Trp93 dominates this site. This large aromatic residue sits in a surface loop of the target, an S26 family signal peptidase from bacteria, and several side chains of the starting binder gathered around it. Beside it, the loop continues through Leu94 and Pro95, while His69, Glu71, Leu74 and Tyr76 lie on neighbouring strands. Signal peptidases cut the signal peptides from exported proteins.

The target chain, as modelled: MRSRKYSGPRRNRRLAPAPVVLRRVNGNSMLPTLADGQLVVARQTRDLTVGDVVIVTHDGLEKIKRIEHHEGDLVYLLGDNPSESTDSRTLGWLPAKTISAKVIWPKLTT

The binder was a nanobody, a single antibody domain with three variable loops (CDR1 to CDR3) on a conserved framework. It is numbered here sequentially along the chain, not by an antibody scheme.

The starting binder, and first parent sequence: QVQLVESGGGLVQVGGSLRLSCVVSGSVSSLSVMGWYRQAPGKRREMVADITFDGRTYYAGSVKGRFTISRDNAKKTSYLQMNNVKPEDTGVYYCRLLSEGEYWGQGTQVTVSS

The two are predicted to dock like this:
């Protein structure tokens, strides 16, 4: 009898995907990519790539930004709407650990 | 233990120049960013300039074209060359090392006088 604690038939790979969260966009920092009030689904993963749209926590506030640069444990984050975005243009490079999730839905362009 | 020591702050006349230095004691990762930040009274600390280990530079819009960040990896030192300074540049300047952790210097005062 096989317990649910064992990896099952795919024992040499990740067996559980990272959890997802549902978030509502607040504000215009990601226009035209994401609009105020728009719903997104984000995966809580450390698998981050340049161009990903991510949820980051800075000064106790969640923000949605795009990864412009990613070097090891460091990221440079920009909003798609510069005139309404507080991001690395004023905050500088940030620790990648401040990113909690990456947006996986909707399918994003640009 | 990583420690950061700033030097070179002081009084400078409008339109003048000043050079800040920050020396890191301890190891500096090849995945590190060194930077300069400033804080005026009653305002948030803001990024002035960042420089990556391989020399890519990033500047606040308010200082672009006037300030230059550089680093000497052998000496574990970053420099901020401040040219054509303005009264708005007055504040406490902090160096930052961002790597596996985030490390700050104690700050050095820059005062721009007319």
């Amino acid at each position: 009898m096989r317990s649910r604690k064992y990896s099952g038939p795919r024992r040499n790979r990740r067996l559980a995907p990272a959890p997802v969260v549902l978030r509502r966009v607040n504000g215009n920092s990601m226009l035209p990519t994401l609009a105020d009030g728009q719903l997104v689904v984000a995966r809580q993963t450390r698998d981050l790539t340049v161009g990903d749209v991510v949820i980051v926590t800075h000064d106790g506030l969640e923000k949605i930004k795009r990864i412009e640069h990613h070097e090891g444990d460091l990221v440079y984050l920009l909003g798609d709407n510069p005139s309404e975005s507080t991001d690395s243009r004023t905050l500088g490079w940030l620790p990648a650990k401040t990113i909690s999730a990456k947006v996986i839905w909707p399918k994003l362009t640009t | 233990q990583v420690q950061l020591v700033e030097s070179g702050g002081g009084l400078v006349q409008v339109g003048g120049s000043l050079r800040l230095s920050c020396v890191v004691s301890g190891s500096v990762s090849s995945l590190s960013v060194m930077g300069w930040y400033r804080q005026a009274p009653g305002k948030r600390r803001e990024m002035v300039a960042d420089i990556t280990f391989d020399g890519r530079t990033y500047y606040a819009g308010s200082v672009k074209g006037r300030f230059t960040i550089s680093r000497d990896n052998a000496k574990k030192t970053s420099y901020l060359q401040m040219n054509n300074v303005k009264p708005e540049d007055t504040g406490v300047y902090y160096c930052r090392l961002l790597s596996e952790g985030e490390y700050w210097g104690q700050g050095t005062q820059v005062t721009v006088s007319s």

Everything below was computed: a model predicted each complex and its own rating of the interface set each outcome, with no laboratory measurement behind any of it.

The first mutant carried Leu98 to Val, in CDR3, and the mutation was predicted to be tolerated, with no real change. Leu98 had packed on the target's Leu74, Trp93, Leu94 and Pro95. Valine kept all of these except Trp93, probably because it is also nonpolar, though smaller. The parent sequence stayed as it was.

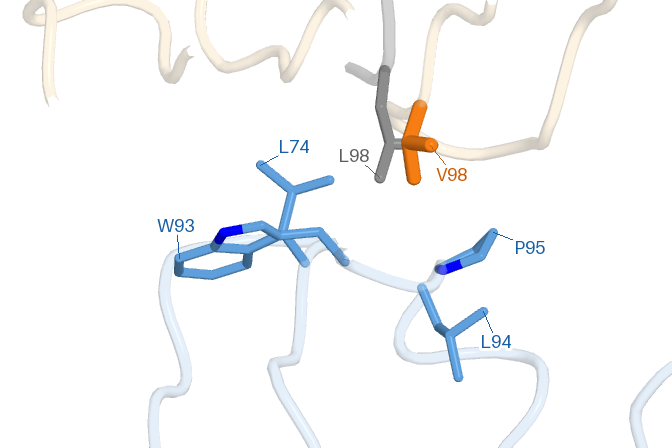
Leu98 to Val, with the old side chain in gray, the new one in orange and the target's Leu74, Trp93, Leu94 and Pro95 in blue. Here and below, any dashes link polar atoms that lie close in one sampled model; the text counts only contacts that most of the models share.

The next mutant combined Ser32 to Ile in CDR1 with Glu100 to Asp in CDR3, and the pair was predicted to be severely damaging. Ser32 had only grazed the target's Leu74, and Glu100 had made no lasting contact. The model could not place the mutant reliably, so the contacts do not explain the loss, and neither mutation can be singled out. The parent sequence was kept.

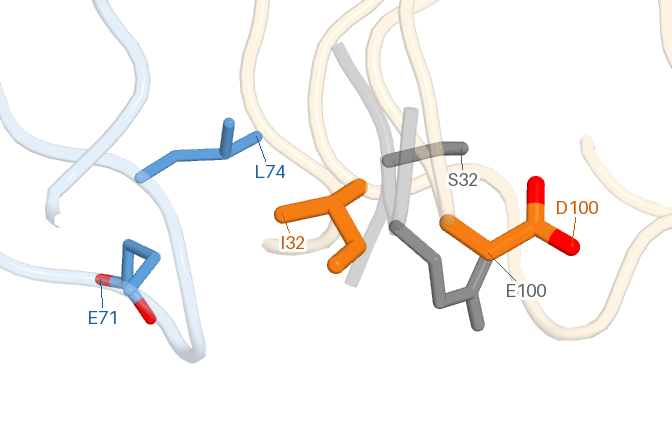
Ser32 to Ile and Glu100 to Asp, shown with Glu71 and Leu74 of the target.

Arg96 to Gln, in CDR3, was expected to hurt badly. The arginine side chain had hydrogen-bonded to the backbone of the target's Trp93, and with glutamine the model found no dependable pose. Glutamine is polar but shorter and uncharged, which may be why it was a poor substitute. The parent sequence did not change.

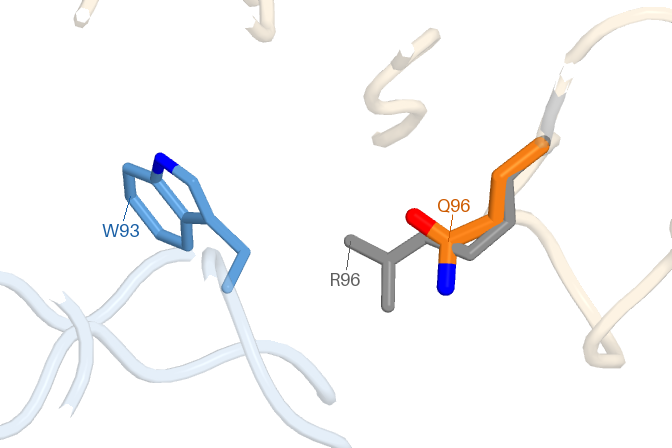
Arg96 to Gln near Trp93 of the target, with the mutant laid onto the pose of the earlier design.

A double mutant in CDR2 joined Arg56 to Leu with Tyr58 to Ile, and its modelled interface deteriorated. Arg56 had formed a salt bridge with the target's Glu71. Tyr58 had hydrogen-bonded to His69 and packed on His69, Tyr76 and Trp93. The new pose was not reliable enough to read, but the pair gave up a positive charge and an aromatic ring, a likely cost here. The two effects were not separated, and the parent sequence stood.

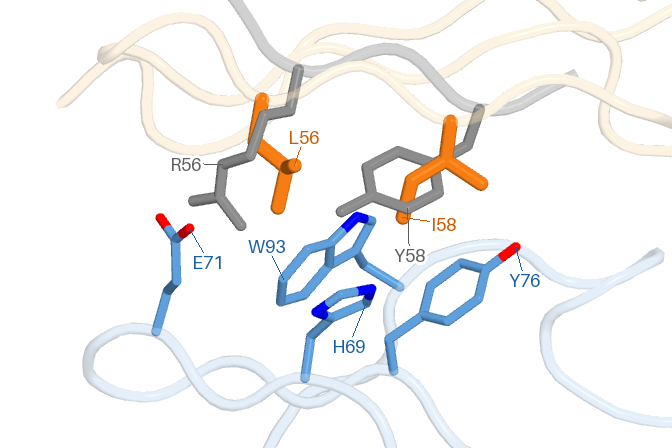
Arg56 to Leu and Tyr58 to Ile, beside His69, Glu71, Tyr76 and Trp93 of the target.

Arg96 to Lys was also predicted to be highly damaging. Lysine keeps the positive charge of arginine, yet the model again lost its confidence in the pose that had let Arg96 reach the Trp93 backbone. Charge alone therefore seems insufficient at this position. The mutation was not carried forward.

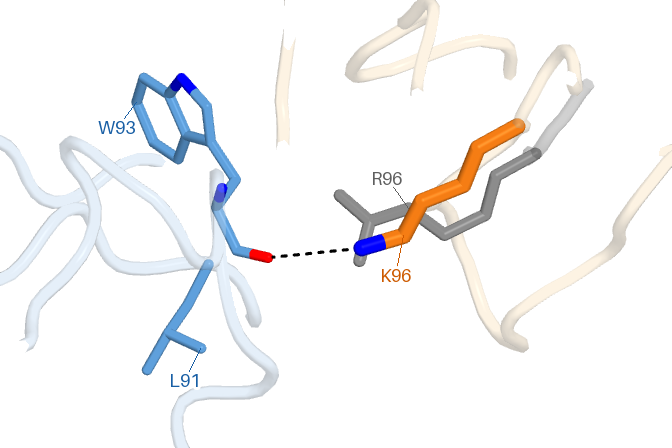
Arg96 to Lys, drawn with Leu91 and Trp93 of the target.

Asp54 to Ser and Arg56 to Lys, both in CDR2, came together in a mutant that was predicted to be advantageous, and it became the new parent sequence. Asp54 had made no steady contact, and neither did Ser54. Lys56 gave up the salt bridge to Glu71 and only brushed His69, while Thr52 now packed on Glu71. One plausible reason for the gain is the removal of a negative charge near the acidic Glu71, but the pair was never split.

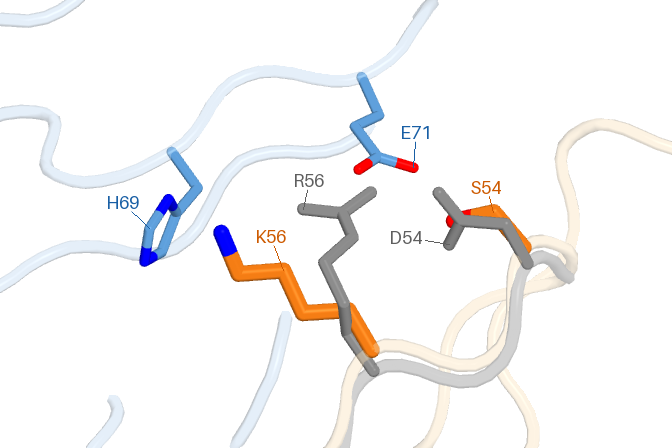
Asp54 to Ser and Arg56 to Lys, with the target's His69 and Glu71.

Asp50 to Phe in CDR2 was then paired with Leu98 to Tyr in CDR3, and the modelled interface deteriorated sharply. The side chain of Asp50 had hydrogen-bonded to the backbone of Trp93, and Leu98 had packed on the nonpolar patch around it. No trustworthy pose emerged. Phenylalanine cannot make that hydrogen bond, which may have contributed, but this mutant cannot apportion the blame. The parent sequence remained.

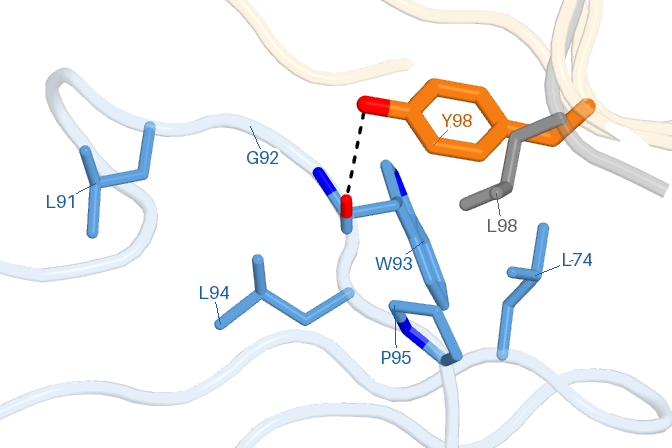
Asp50 to Phe and Leu98 to Tyr, of which Leu98 to Tyr is drawn with Leu74, Leu91, Gly92, Trp93, Leu94 and Pro95 of the target.

Tyr58 to Phe, a single mutation in CDR2, was expected to help and gave the next parent sequence. Both side chains packed on the target's His69, Tyr76 and Trp93. In this parent the tyrosine hydroxyl no longer had a clear hydrogen bond to the target, so phenylalanine probably kept the useful ring while shedding an unsatisfied polar group.

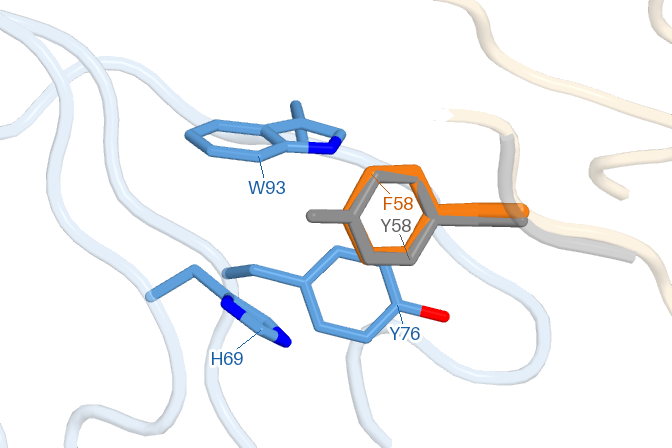
Tyr58 to Phe against His69, Tyr76 and Trp93 of the target.

Asp50 to Ser and Arg96 to Phe together were predicted to be strongly damaging. Ser50 still hydrogen-bonded to Trp93 and packed on it, but Phe96 made no steady contact in place of arginine's hydrogen bond. The whole pose shifted, and the framework residue Tyr37 lost its hold on Leu91. Phenylalanine's lack of a polar group is a likely part of the problem. The parent sequence was retained.

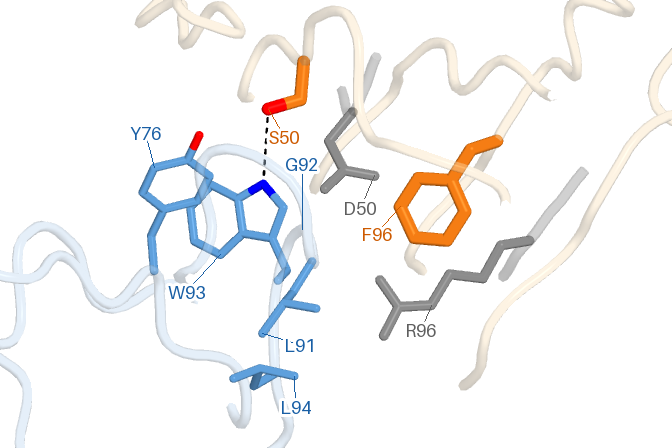
Asp50 to Ser and Arg96 to Phe, with Tyr76, Leu91, Gly92, Trp93 and Leu94 of the target.

Asp50 to Glu left the prediction essentially level. The longer glutamate still hydrogen-bonded to the backbone of Trp93 and packed on its side chain, and it also reached Gly92. The acidic group common to both residues probably accounts for the near equivalence. The parent sequence kept its aspartate.

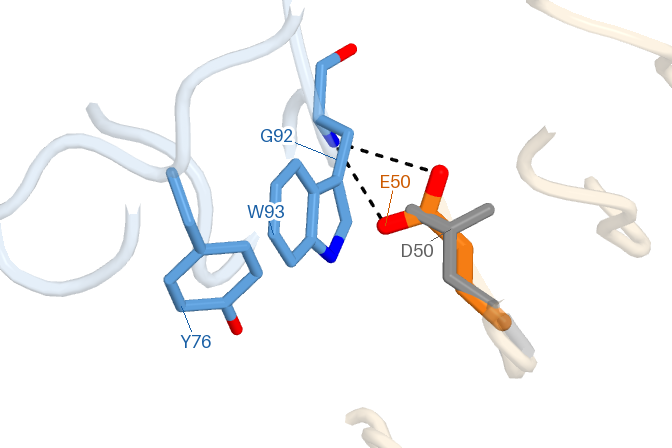
Asp50 to Glu near Tyr76, Gly92 and Trp93 of the target.

The same Asp50 to Glu mutation was next joined by Phe53 to Ser, also in CDR2, and this mutant was predicted to be advantageous, becoming the parent sequence. Glu50 behaved as before. Phe53 had made no steady contact, whereas Ser53 lightly touched Glu71, to which Thr52 and Ser54 now hydrogen-bonded. Since Asp50 to Glu alone had changed little, the gain points to Phe53 to Ser, perhaps because a small polar residue suits the surroundings of a charged one.

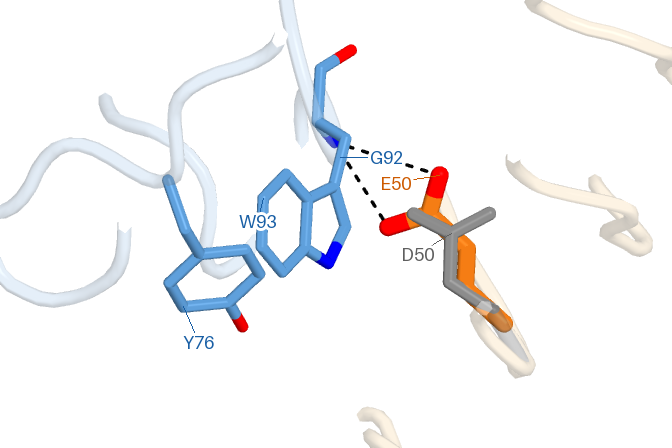
Asp50 to Glu from this double mutant, with Tyr76, Gly92 and Trp93 of the target.

Val33 to Leu in CDR1 and Arg96 to Leu in CDR3 made a mutant whose interface was expected to suffer greatly. Leu33 packed on Leu74 and Trp93 just as valine had. Leu96 made no steady contact, so the hydrogen bond to the Trp93 backbone was gone. A nonpolar side chain cannot replace it, which probably explains much of the loss. The parent sequence was unchanged.

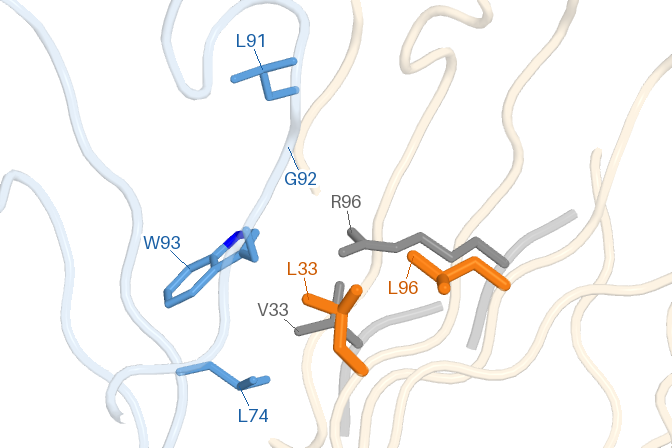
Val33 to Leu and Arg96 to Leu, with Leu74, Leu91, Gly92 and Trp93 of the target.

Glu50 to Asp and Phe58 to Tyr restored two earlier residues, and the combination was predicted to be severely damaging. Asp50 kept its hydrogen bond to the Trp93 backbone but lost Gly92, and Tyr58 packed on the same three residues as phenylalanine. Such small differences do not account for so large a drop. The mutant was set aside.

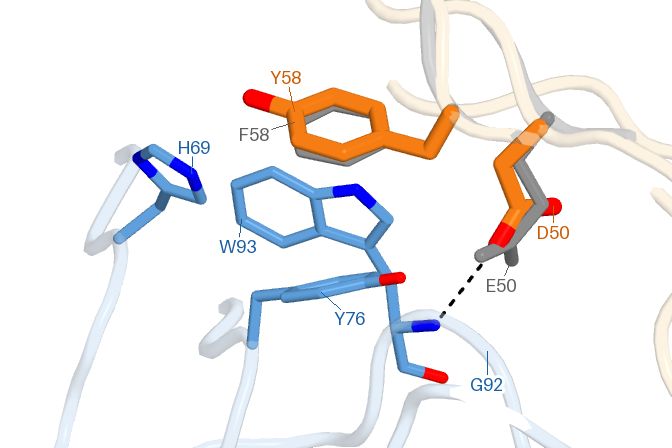
Glu50 to Asp and Phe58 to Tyr, beside His69, Tyr76, Gly92 and Trp93 of the target.

Thr52 to Leu, paired with Phe58 to Tyr, was expected to hurt. Thr52, in CDR2, had hydrogen-bonded to Glu71 and packed on Glu71 and Trp93. Leucine kept the packing but, being nonpolar, could not keep the hydrogen bond, and Ser54 lost its own bond to Glu71. This may underlie the decline, although the tyrosine could have contributed. The parent sequence held.

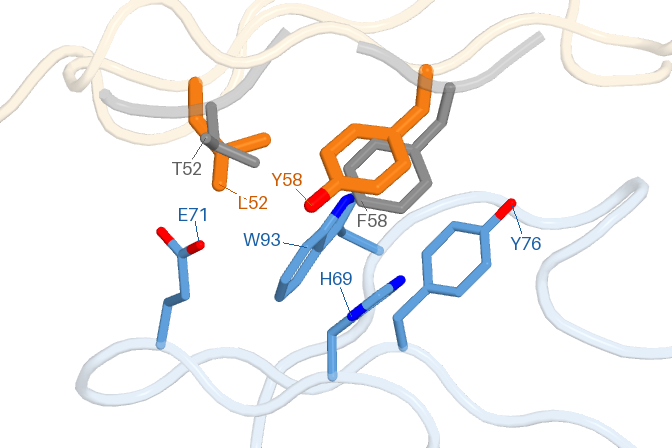
Thr52 to Leu and Phe58 to Tyr, with His69, Glu71, Tyr76 and Trp93 of the target.

Glu50 to Asp with Thr52 to Arg was predicted to be highly damaging. No pose could be trusted, so the fate of the Trp93 and Glu71 contacts is unknown. Arginine's opposite charge to Glu71 evidently did not rescue the mutant; its bulk may have been a burden. The parent sequence was not replaced.

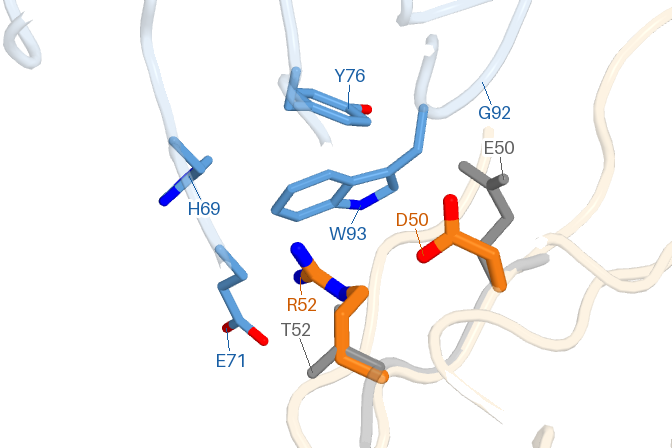
Glu50 to Asp and Thr52 to Arg, laid onto the earlier design's pose, with His69, Glu71, Tyr76, Gly92 and Trp93 of the target.

Leu98 to Tyr, now tested alone, made the modelled interface deteriorate sharply. Tyr98 packed on Asp73 and Leu74 but left Trp93, Leu94 and Pro95. The hydrogen bonds from Thr52 and Ser54 to Glu71 disappeared as well. Tyrosine is bulkier and more polar than leucine, and probably fitted this nonpolar patch poorly. Leu98 stayed in the parent sequence.

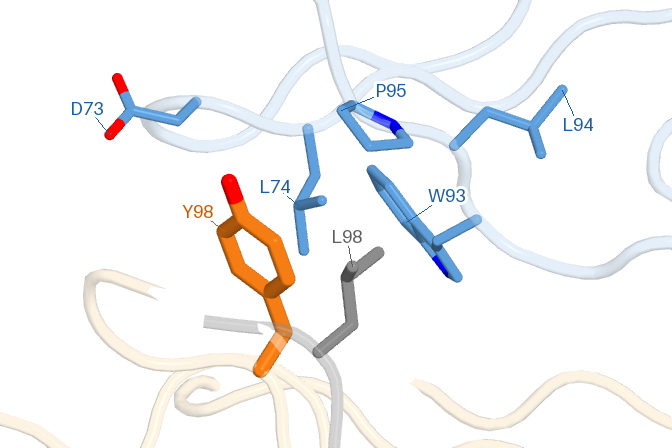
Leu98 to Tyr, with Asp73, Leu74, Trp93, Leu94 and Pro95 of the target.

Val33 to Ile and Leu98 to Pro together were expected to be very harmful. Ile33 retained valine's contacts with Leu74 and Trp93. Pro98 touched those two residues but not Leu94 or Pro95, and Tyr37 lost its contacts with Leu91. Proline's smaller nonpolar surface may be part of the reason, though the pair was not separated. Neither mutation was adopted.

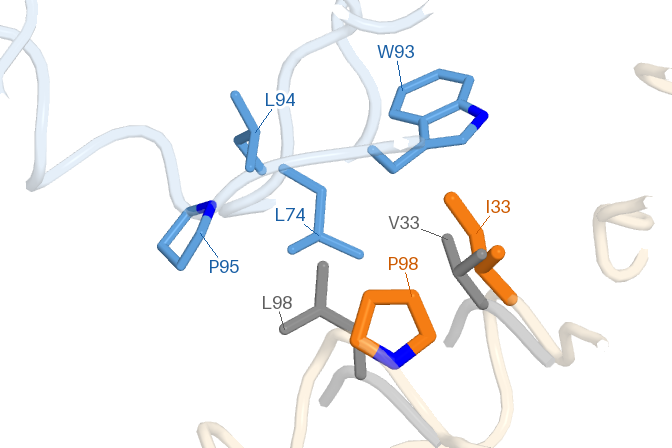
Val33 to Ile and Leu98 to Pro, with Leu74, Trp93, Leu94 and Pro95 of the target.

Ser32 to Leu and Leu98 to Val formed a mutant predicted to be severely damaging. Leu32 touched Leu74 as weakly as serine had. Val98 kept only Leu74, and Thr52 lost its hydrogen bond to Glu71. Valine's smaller size may have cost contact, but it had been tolerated alone in the starting binder, so the size of this fall remains unexplained. The parent sequence again stood.

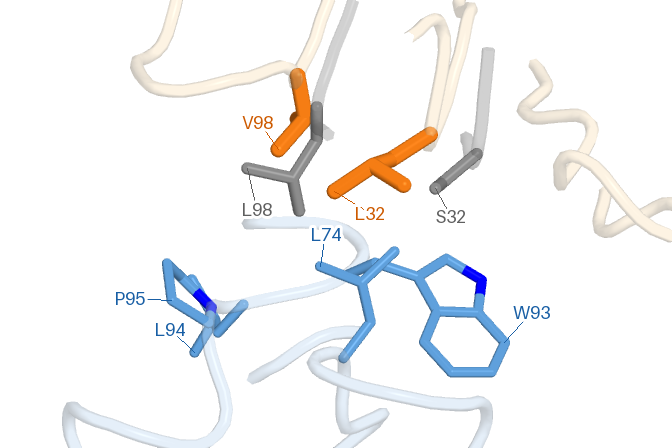
Ser32 to Leu and Leu98 to Val, with Leu74, Trp93, Leu94 and Pro95 of the target.

The best design overall was therefore the mutant that had introduced Glu50 and Ser53. It also carried Ser54, Lys56 and Phe58, and was predicted to be far better than the starting binder: QVQLVESGGGLVQVGGSLRLSCVVSGSVSSLSVMGWYRQAPGKRREMVAEITSSGKTFYAGSVKGRFTISRDNAKKTSYLQMNNVKPEDTGVYYCRLLSEGEYWGQGTQVTVSS

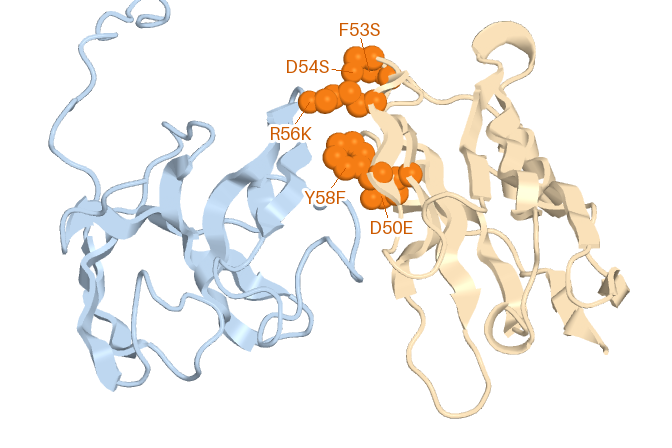
The whole final complex, with the target in pale blue, the binder in pale orange and the side chains that differ from the start as orange spheres.

For this target, the predictions favor a binder built around Trp93. Position 96 should be arginine, whose side chain hydrogen-bonds to the Trp93 backbone: glutamine and lysine each failed alone, and phenylalanine and leucine failed in pairs. Position 50 favors an acidic side chain for the same backbone. Aspartate and glutamate were nearly equal when compared directly, while phenylalanine and serine appeared only in losing pairs.

Position 98 wants a nonpolar side chain that covers Leu74, Trp93, Leu94 and Pro95. Leucine is the safest choice, valine was tolerated once, tyrosine is best avoided, and proline looks doubtful. Position 58 wants an aromatic ring against His69, Tyr76 and Trp93, with phenylalanine favored over tyrosine. At position 33, valine packs on Leu74 and Trp93; leucine and isoleucine did too, but only in losing pairs, so their own effects are unknown.

Around Glu71, small polar residues at 52, 53 and 54 are favored, with lysine at 56, although the evidence for 54 and 56 comes from one shared mutant. Leucine or arginine at 52 looks risky, as do greasy replacements for Ser32, but none of these was tested alone.